# Fitting a nanobody to a helical face of a Clostridium thioredoxin family protein

A surface that mixes charged side chains with hydrophobic patches poses an awkward chemical problem: a binder has to cover the greasy parts without stranding polar groups away from water. This site, formed by helices and adjoining loops on a Clostridium thioredoxin family protein, was such a surface.

Target sequence: MMMKITASKEVENLINNEPISIVYFTGTTCMACDVIKEKVSEIIKGYPKVKMGIINGEEEVKLAADYSVFSLPLLILYVDGKESFRASRNFSVLEFTEILDRYYTMMEL

Starting nanobody (VHH): QVQLVESGGGLVQAGGSLRLSCAASGFTSSIRINYWYRQAPGKEREWVAAIRRYGGRTEYADSVKGRFTISRDNAKNTVYLQMNSLKPEDTAVYYCYVVSDDEYWGQGTQVTVSA

The predicted pose of the binder on its target:
């Protein structure tokens, strides 16, 4: 499940109210951003309790800075309210899926 | 050489059954999760089912719950989709999708369900 986020409170709610969540900083002038978003969207279909928030980092500059996001795209995986993993445009499908699957299984979700 | 080979598609009457197979070979990294997707003419590709390697948990799209069953034979590195009570709306090209070191798509197998 994916949702558009434009406010800090929405990010906090996602991170703290979901056992596993993804915060994805993207941009409209970034072609790689759409490719990575699509891959993640396909992967998380197998992990239905994972929620994903999409933030336009070109528009929400302060929000991106608050999460130490200084280039796009950037994916951040949160587990039990804490950052577990982050990846830039050098996104590894293997590493991401391995980390996600491990936590998802450990949390018996 | 990474290969995903779907088989088992064909023409079947409404109410019938088919079993699709997806054989995987040449993967050097473990496969954590297997998926089936489908695409009907003029429609976007849609997710159908998934099976996670560890725990054996399965997930289904609402449109196929109770009619389709995904399963895995780890010894053969093969994933199956048992499709029962088929409807004309199930007509599509069915793709297996695997995540390993990258994402991989099969070439697809056609399923046609006649009224």
């Amino acid at each position: 499940m994916m949702m558009k986020i434009t406010a800090s409170k929405e990010v906090e709610n996602l991170i703290n109210n979901e056992p596993i969540s993804i915060v994805y900083f993207t941009g409209t002038t970034c072609m790689a951003c759409d490719v990575i978003k699509e891959k993640v969207s396909e992967i998380i279909k197998g992990y239905p309790k994972v929620k994903m928030g999409i933030i336009n980092g070109e528009e929400e500059v302060k929000l991106a800075a608050d999460y130490s996001v200084f280039s796009l795209p950037l994916l951040i995986l949160y587990v039990d309210g804490k950052e577990s993993f982050r990846a830039s445009r050098n996104f590894s499908v293997l590493e991401f899926t391995e980390i996600l699957d491990r936590y998802y299984t450990m949390m018996e979700l | 050489q990474v290969q995903l080979v779907e088989s088992g598609g064909g023409l079947v009457q409404a109410g019938g059954s088919l079993r699709l197979s997806c054989a995987a070979s040449g993967f050097t990294s473990s496969i954590r999760i297997n998926y089936w997707y489908r695409q009907a003419p003029g429609k976007e590709r849609e997710w159908v089912a998934a099976i996670r390697r560890y725990g054996g948990r399965t997930e289904y799209a609402d449109s196929v719950k109770g009619r389709f069953t995904i399963s895995r034979d780890n010894a053969k590195n093969t994933v199956y989709l048992q499709m029962n009570s088929l409807k004309p709306e199930d007509t599509a090209v069915y793709y297996c999708y695997v995540v390993s070191d990258d994402e991989y798509w099969g070439q697809g197998t056609q399923v046609t369900v006649s009224a």

All structures and binding changes here were computed, and none was measured at the bench. Numbering is sequential along each chain rather than by an antibody scheme, and every replacement was in the nanobody.

## A50->L and V99->Q

After A50->L and V99->Q, predicted affinity fell far below that of the starting design. No reliable bound structure emerged. In CDR3, V99 had rested on target I43 and T97, while A50 in CDR2 only grazed target G46. A polar amide on that patch or extra bulk at 50 could have been responsible.

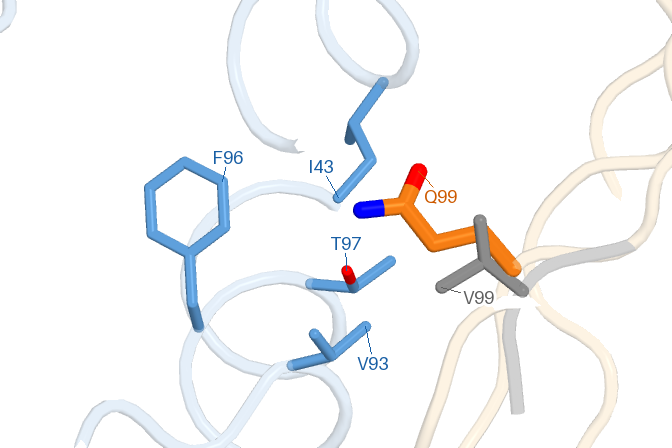
V99->Q overlaid on the earlier pose near target I43, V93 and T97, with the old side chain gray, the new one orange and target residues blue. Throughout, dashed lines are the polar contacts of just the one model drawn; the text follows the consensus of the predictions, so the two can differ.

## Y35->F and E59->D

Following Y35->F and E59->D, the nanobody was predicted to bind much more weakly. The model could not place it confidently. Y35 in CDR1 had hydrogen-bonded to the target's I43 backbone, and phenylalanine lacks the hydroxyl for that. The shorter aspartate might also have missed target P48, which E59 in CDR2 had touched.

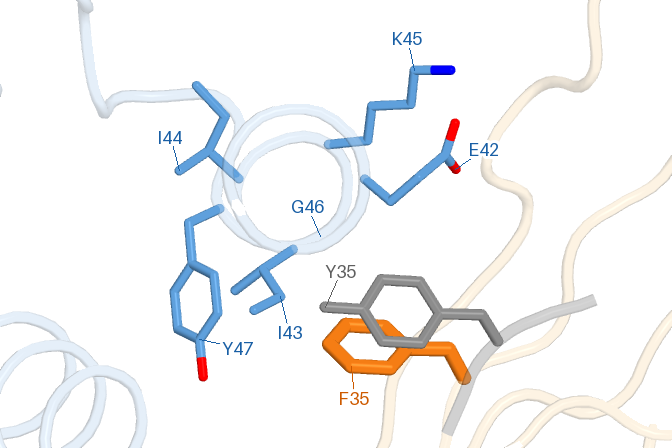
Y35->F beside target I43, K45 and G46.

## I33->L and G55->E

With I33->L and G55->E in place, expected binding was about the same, so the starting design was kept. In CDR1, leucine held on to target Y47 and traded G46 for T97, apparently an even exchange. Neither residue at CDR2 position 55 made steady contact.

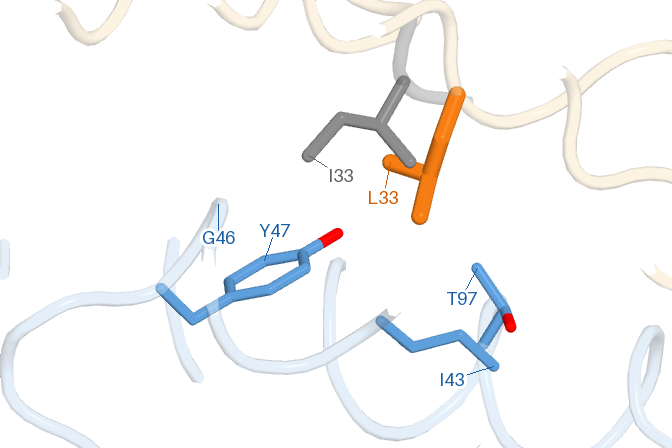
I33->L among target G46, Y47 and T97.

## R57->Y and E59->D

After R57->Y and E59->D, the model showed a large loss of affinity. The binding pose was uncertain. R57 in CDR2 had hydrogen-bonded to the target's L109 backbone, a reach tyrosine might not reproduce. E59->D had now appeared in both this variant and the Y35->F one, but never alone.

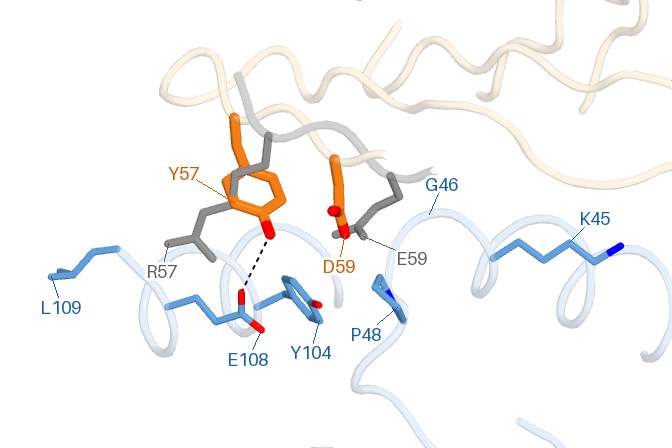
R57->Y and E59->D near target P48, Y104 and L109.

## V99->I and D102->F

Following V99->I and D102->F, predicted binding was far weaker. No convincing complex formed. Phenylalanine could not keep the salt bridge from CDR3's D102 to target K39, and isoleucine may have crowded target I43 and T97. The two effects could not be separated.

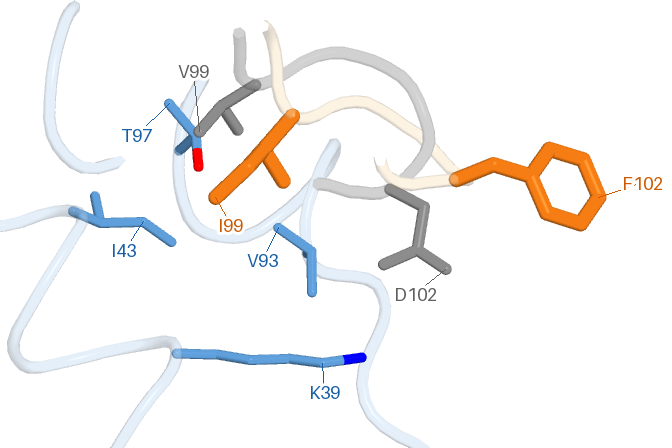
V99->I and D102->F near target K39, I43 and T97.

## R32->L and E103->K

With R32->L and E103->K, the nanobody was expected to bind much worse. Its placement became unreliable. Leucine removed the CDR1 salt bridge to target E98. Lysine in CDR3 might have relieved repulsion from target E42, but it put a positive charge where E103 had lain against target K39.

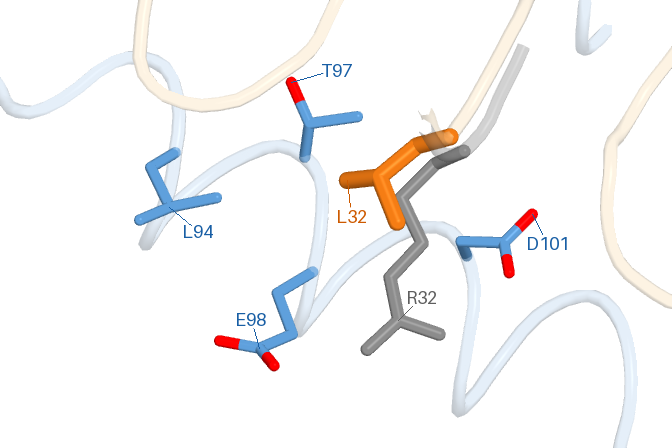
R32->L overlaid on the earlier pose near target L94, T97 and E98.

## D101->E and D102->Y

After D101->E and D102->Y, predicted affinity rose, and this became the best design so far. Both CDR3 residues only brushed the target, around V93, and the salt bridge from 102 to target K39 disappeared, so it was evidently dispensable. The gain may have been indirect: framework R45 paired with target E42, and V99 shifted from target T97 to V93.

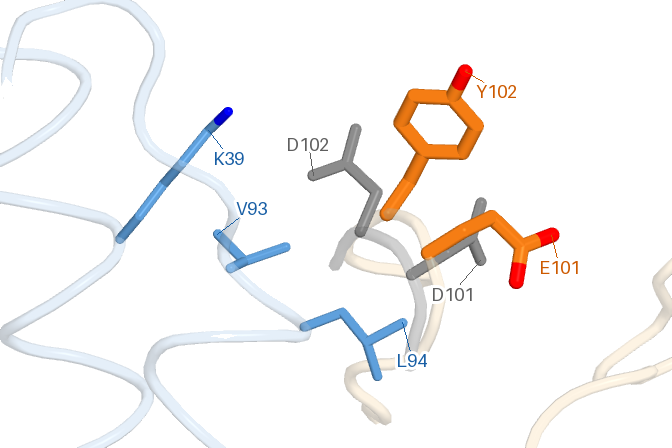
D101->E and D102->Y near target K39, V93 and L94.

## Y54->T and E103->D

Following Y54->T and E103->D, modelled binding was much weaker. Locally things looked attractive: threonine in CDR2 settled against target T105, and aspartate formed a salt bridge with target K39. However, framework R45 and W105 lost their contacts with target E42, and R32 stopped packing against target E98, which perhaps outweighed the gains.

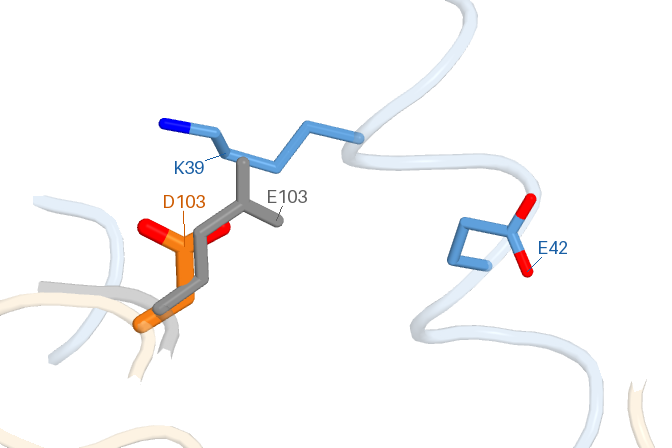
E103->D beside target K39 and E42.

## Y35->S and Y102->L

With Y35->S and Y102->L, expected binding was far worse. The prediction settled on no clear pose. Serine has a hydroxyl but probably could not span the distance to target I43 as Y35 had. Y102 had only skimmed target V93, making position 35 the likelier cause.

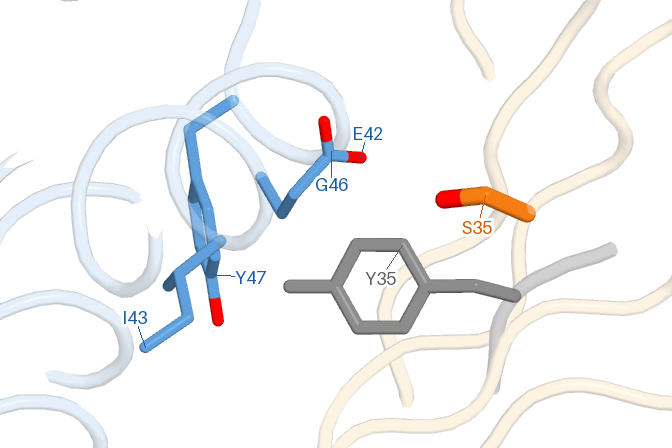
Y35->S near target E42, I43 and G46.

## R57->N and Y97->V

After R57->N and Y97->V, computed affinity dropped sharply. No dependable pose remained. R57 was by then scarcely touching target L109, whereas Y97 in CDR3 lay against target E42. Losing that broad ring was a plausible, though unisolated, explanation.

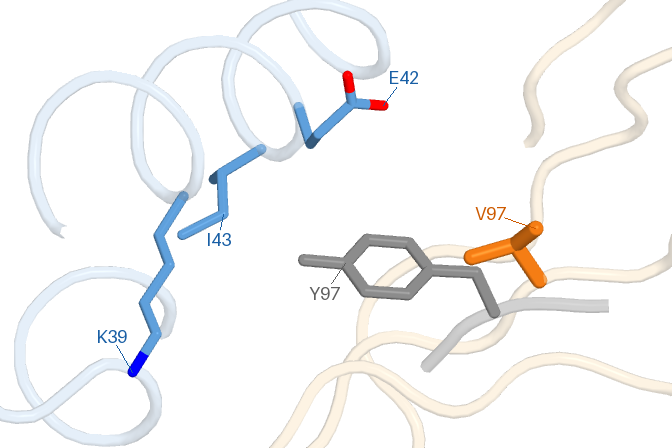
Y97->V near target K39, E42 and I43.

## S29->G and I33->V

Following S29->G and I33->V, the nanobody was predicted to bind far more weakly. Valine kept target Y47 but lost G46, and glycine gave up a faint touch on target L94. These small changes, with new contacts elsewhere, did not explain so large a drop.

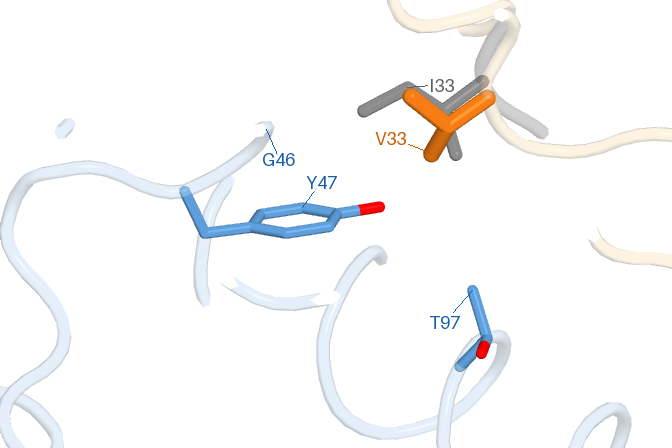
I33->V beside target G46, Y47 and T97.

## R32->P and G55->E

With R32->P and G55->E, expected binding was better, and the pair was carried forward. Arginine had lain against target E98 and D101; proline fitted against target L94, T97 and E98. Nanobody S30 gained a hydrogen bond to target E98, while R52 exchanged its bond to the target's G46 backbone for a salt bridge to target D101 and a hydrogen bond to T105.

E55 barely reached target T105 and had brought no gain alongside I33->L. Proline, which can stiffen a loop, therefore seemed the likelier contributor.

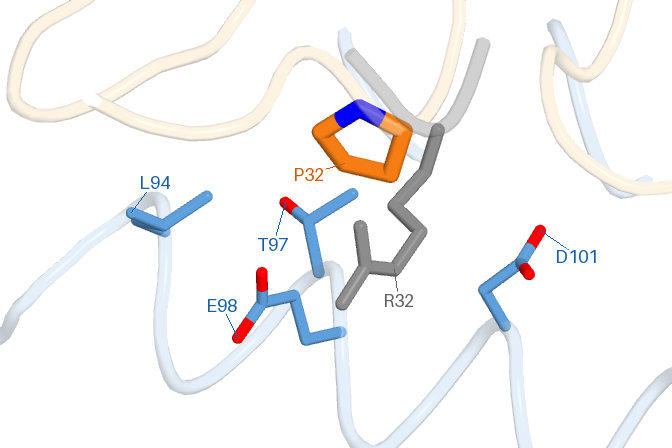
R32->P against target L94, T97, E98 and D101.

## P32->G and E55->N

After P32->G and E55->N, predicted affinity fell far below the best design so far. The complex was no longer confidently modelled. Glycine removed both the ring covering target L94, T97 and E98 and its backbone restraint, probably a greater loss than E55's marginal contact.

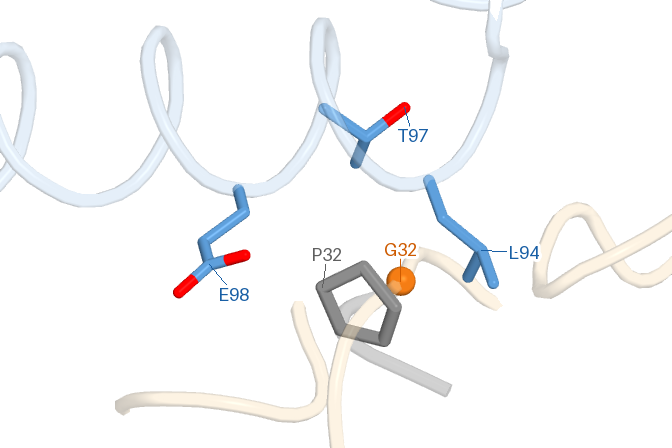
P32->G near target L94, T97 and E98.

## P32->R and S100->E

Following P32->R and S100->E, modelled binding was weaker. Arginine formed a salt bridge with target E98, but the packing on L94 and T97 went, along with the hydrogen bonds from nanobody S30 and R57. CDR3 position 100 stayed peripheral, suggesting that fit at 32 mattered more than charge pairing.

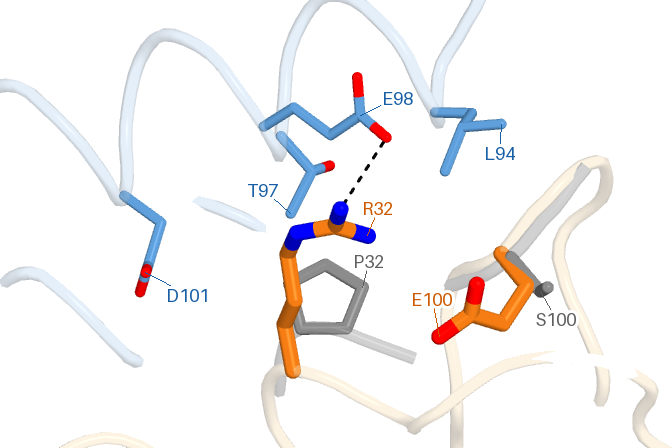
P32->R and S100->E near target L94, T97 and E98.

## R57->Y and V99->K

With R57->Y and V99->K, the nanobody was expected to bind much worse. It had no trustworthy pose. Lysine brought a charge to where valine had covered target I43 and V93, a likely burial penalty. R57's hydrogen bond to the target's L109 backbone was also at stake.

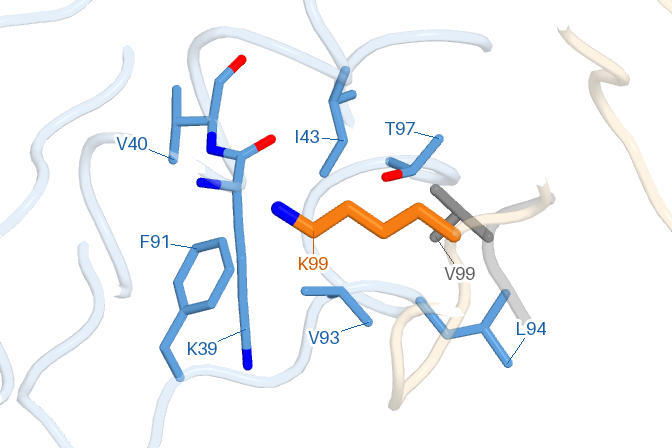
V99->K overlaid on the earlier pose near target I43, V93 and T97.

## E59->Q and Y102->W

After E59->Q and Y102->W, the prediction showed a loss of affinity. Glutamine still sat on target P48, tryptophan still only grazed target V93, and nanobody E103 even gained a salt bridge to target K39. The contacts offered no explanation.

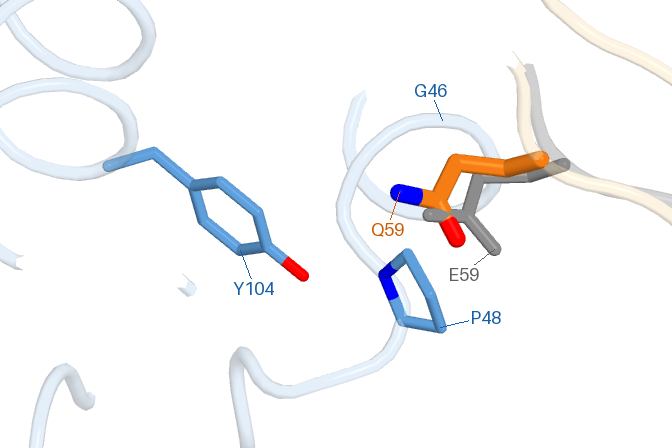
E59->Q near target G46, P48 and Y104.

## Y54->S and E103->T

Following Y54->S and E103->T, predicted binding was stronger, making this the best design so far. Tyrosine had hardly touched target D101, whereas serine hydrogen-bonded to target D101 and T105. Threonine moved position 103 from target K39 onto V93 and removed a negative charge near target E42. Either replacement could have helped.

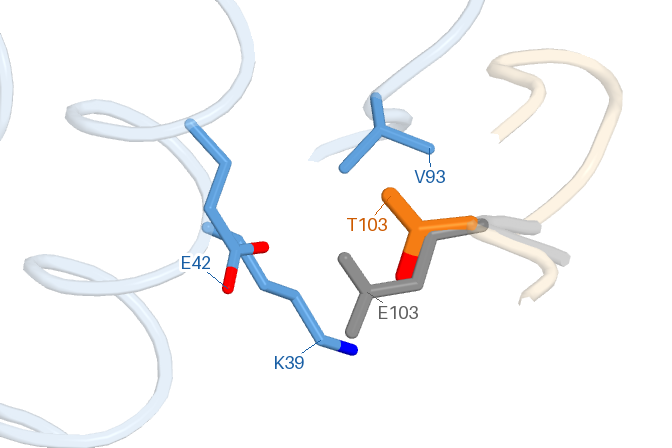
E103->T among target K39, E42 and V93.

## Y35->H and R52->K

With Y35->H and R52->K, expected binding was far worse. No firm pose was found. Histidine probably fell short of the target's I43 backbone. Lysine kept the charge of CDR2's R52 but lacked the flat guanidinium group suited to lying against target Y47 and Y104 while bonding to D101 and T105.

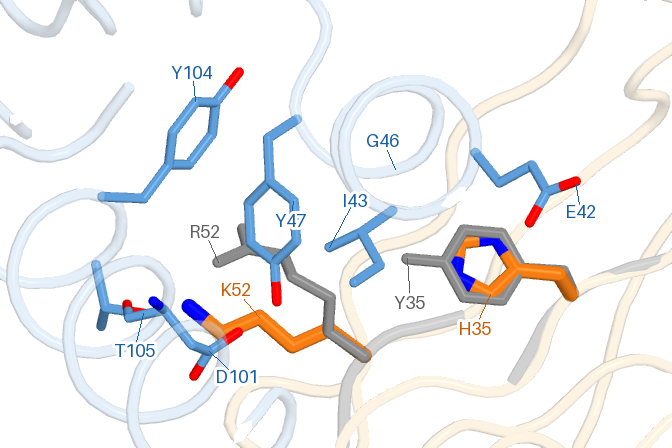
R52->K and Y35->H overlaid on the earlier pose near target I43, Y47, D101 and Y104.

## I33->S and S54->Y

After I33->S and S54->Y, computed affinity was much lower. Serine gave up the packing on target G46 and Y47, and tyrosine leaned on target D101 without S54's hydrogen bonds. Nanobody S30 and P32 also lost contacts, suggesting that CDR1 had loosened.

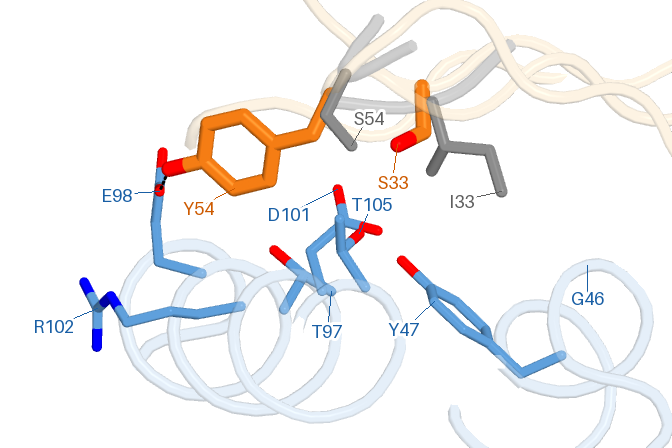
S54->Y and I33->S near target Y47, D101 and T105.

## The resulting design and the target's preferences

The best design overall carried R32->P, Y54->S, G55->E, D101->E, D102->Y and E103->T. It had a confidently modelled interface and was predicted to bind far better than the start.

Final sequence: QVQLVESGGGLVQAGGSLRLSCAASGFTSSIPINYWYRQAPGKEREWVAAIRRSEGRTEYADSVKGRFTISRDNAKNTVYLQMNSLKPEDTAVYYCYVVSEYTYWGQGTQVTVSA

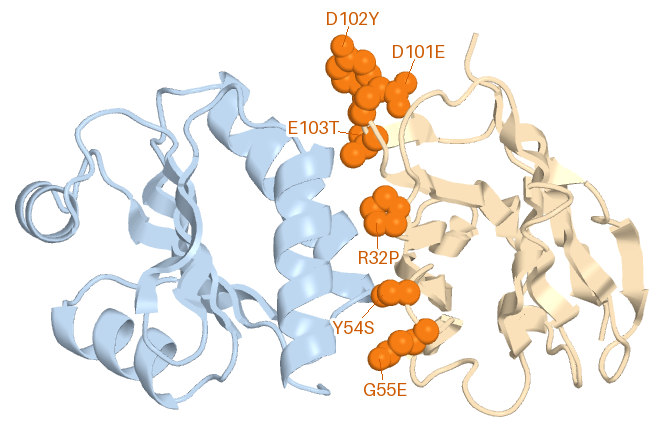
The final complex, with the target pale blue, the nanobody pale orange and side chains that differ from the start as orange spheres.

Because replacements came in pairs, preferences at single positions remained inferences. The predictions favored compact, uncharged side chains over the target's hydrophobic patches: P32 against L94 and T97, I33 (or perhaps leucine) against Y47, V99 against I43 and V93, and T103 against V93.

For polar contacts they favored the right reach: Y35 to the target's I43 backbone, R52 and a small S54 to target D101 and T105, S30 to target E98, and R57 to the target's L109 backbone. Nanobody Y37, Y97 and W105 surrounded target E42, while W47 covered target K45 and E59 covered target P48.

The predictions argued against replacing Y35, shrinking 33 or 97, putting glycine at 32, or making 99 larger or polar. They also gave little reason to chase salt bridges to target K39 or E98 at the expense of close packing.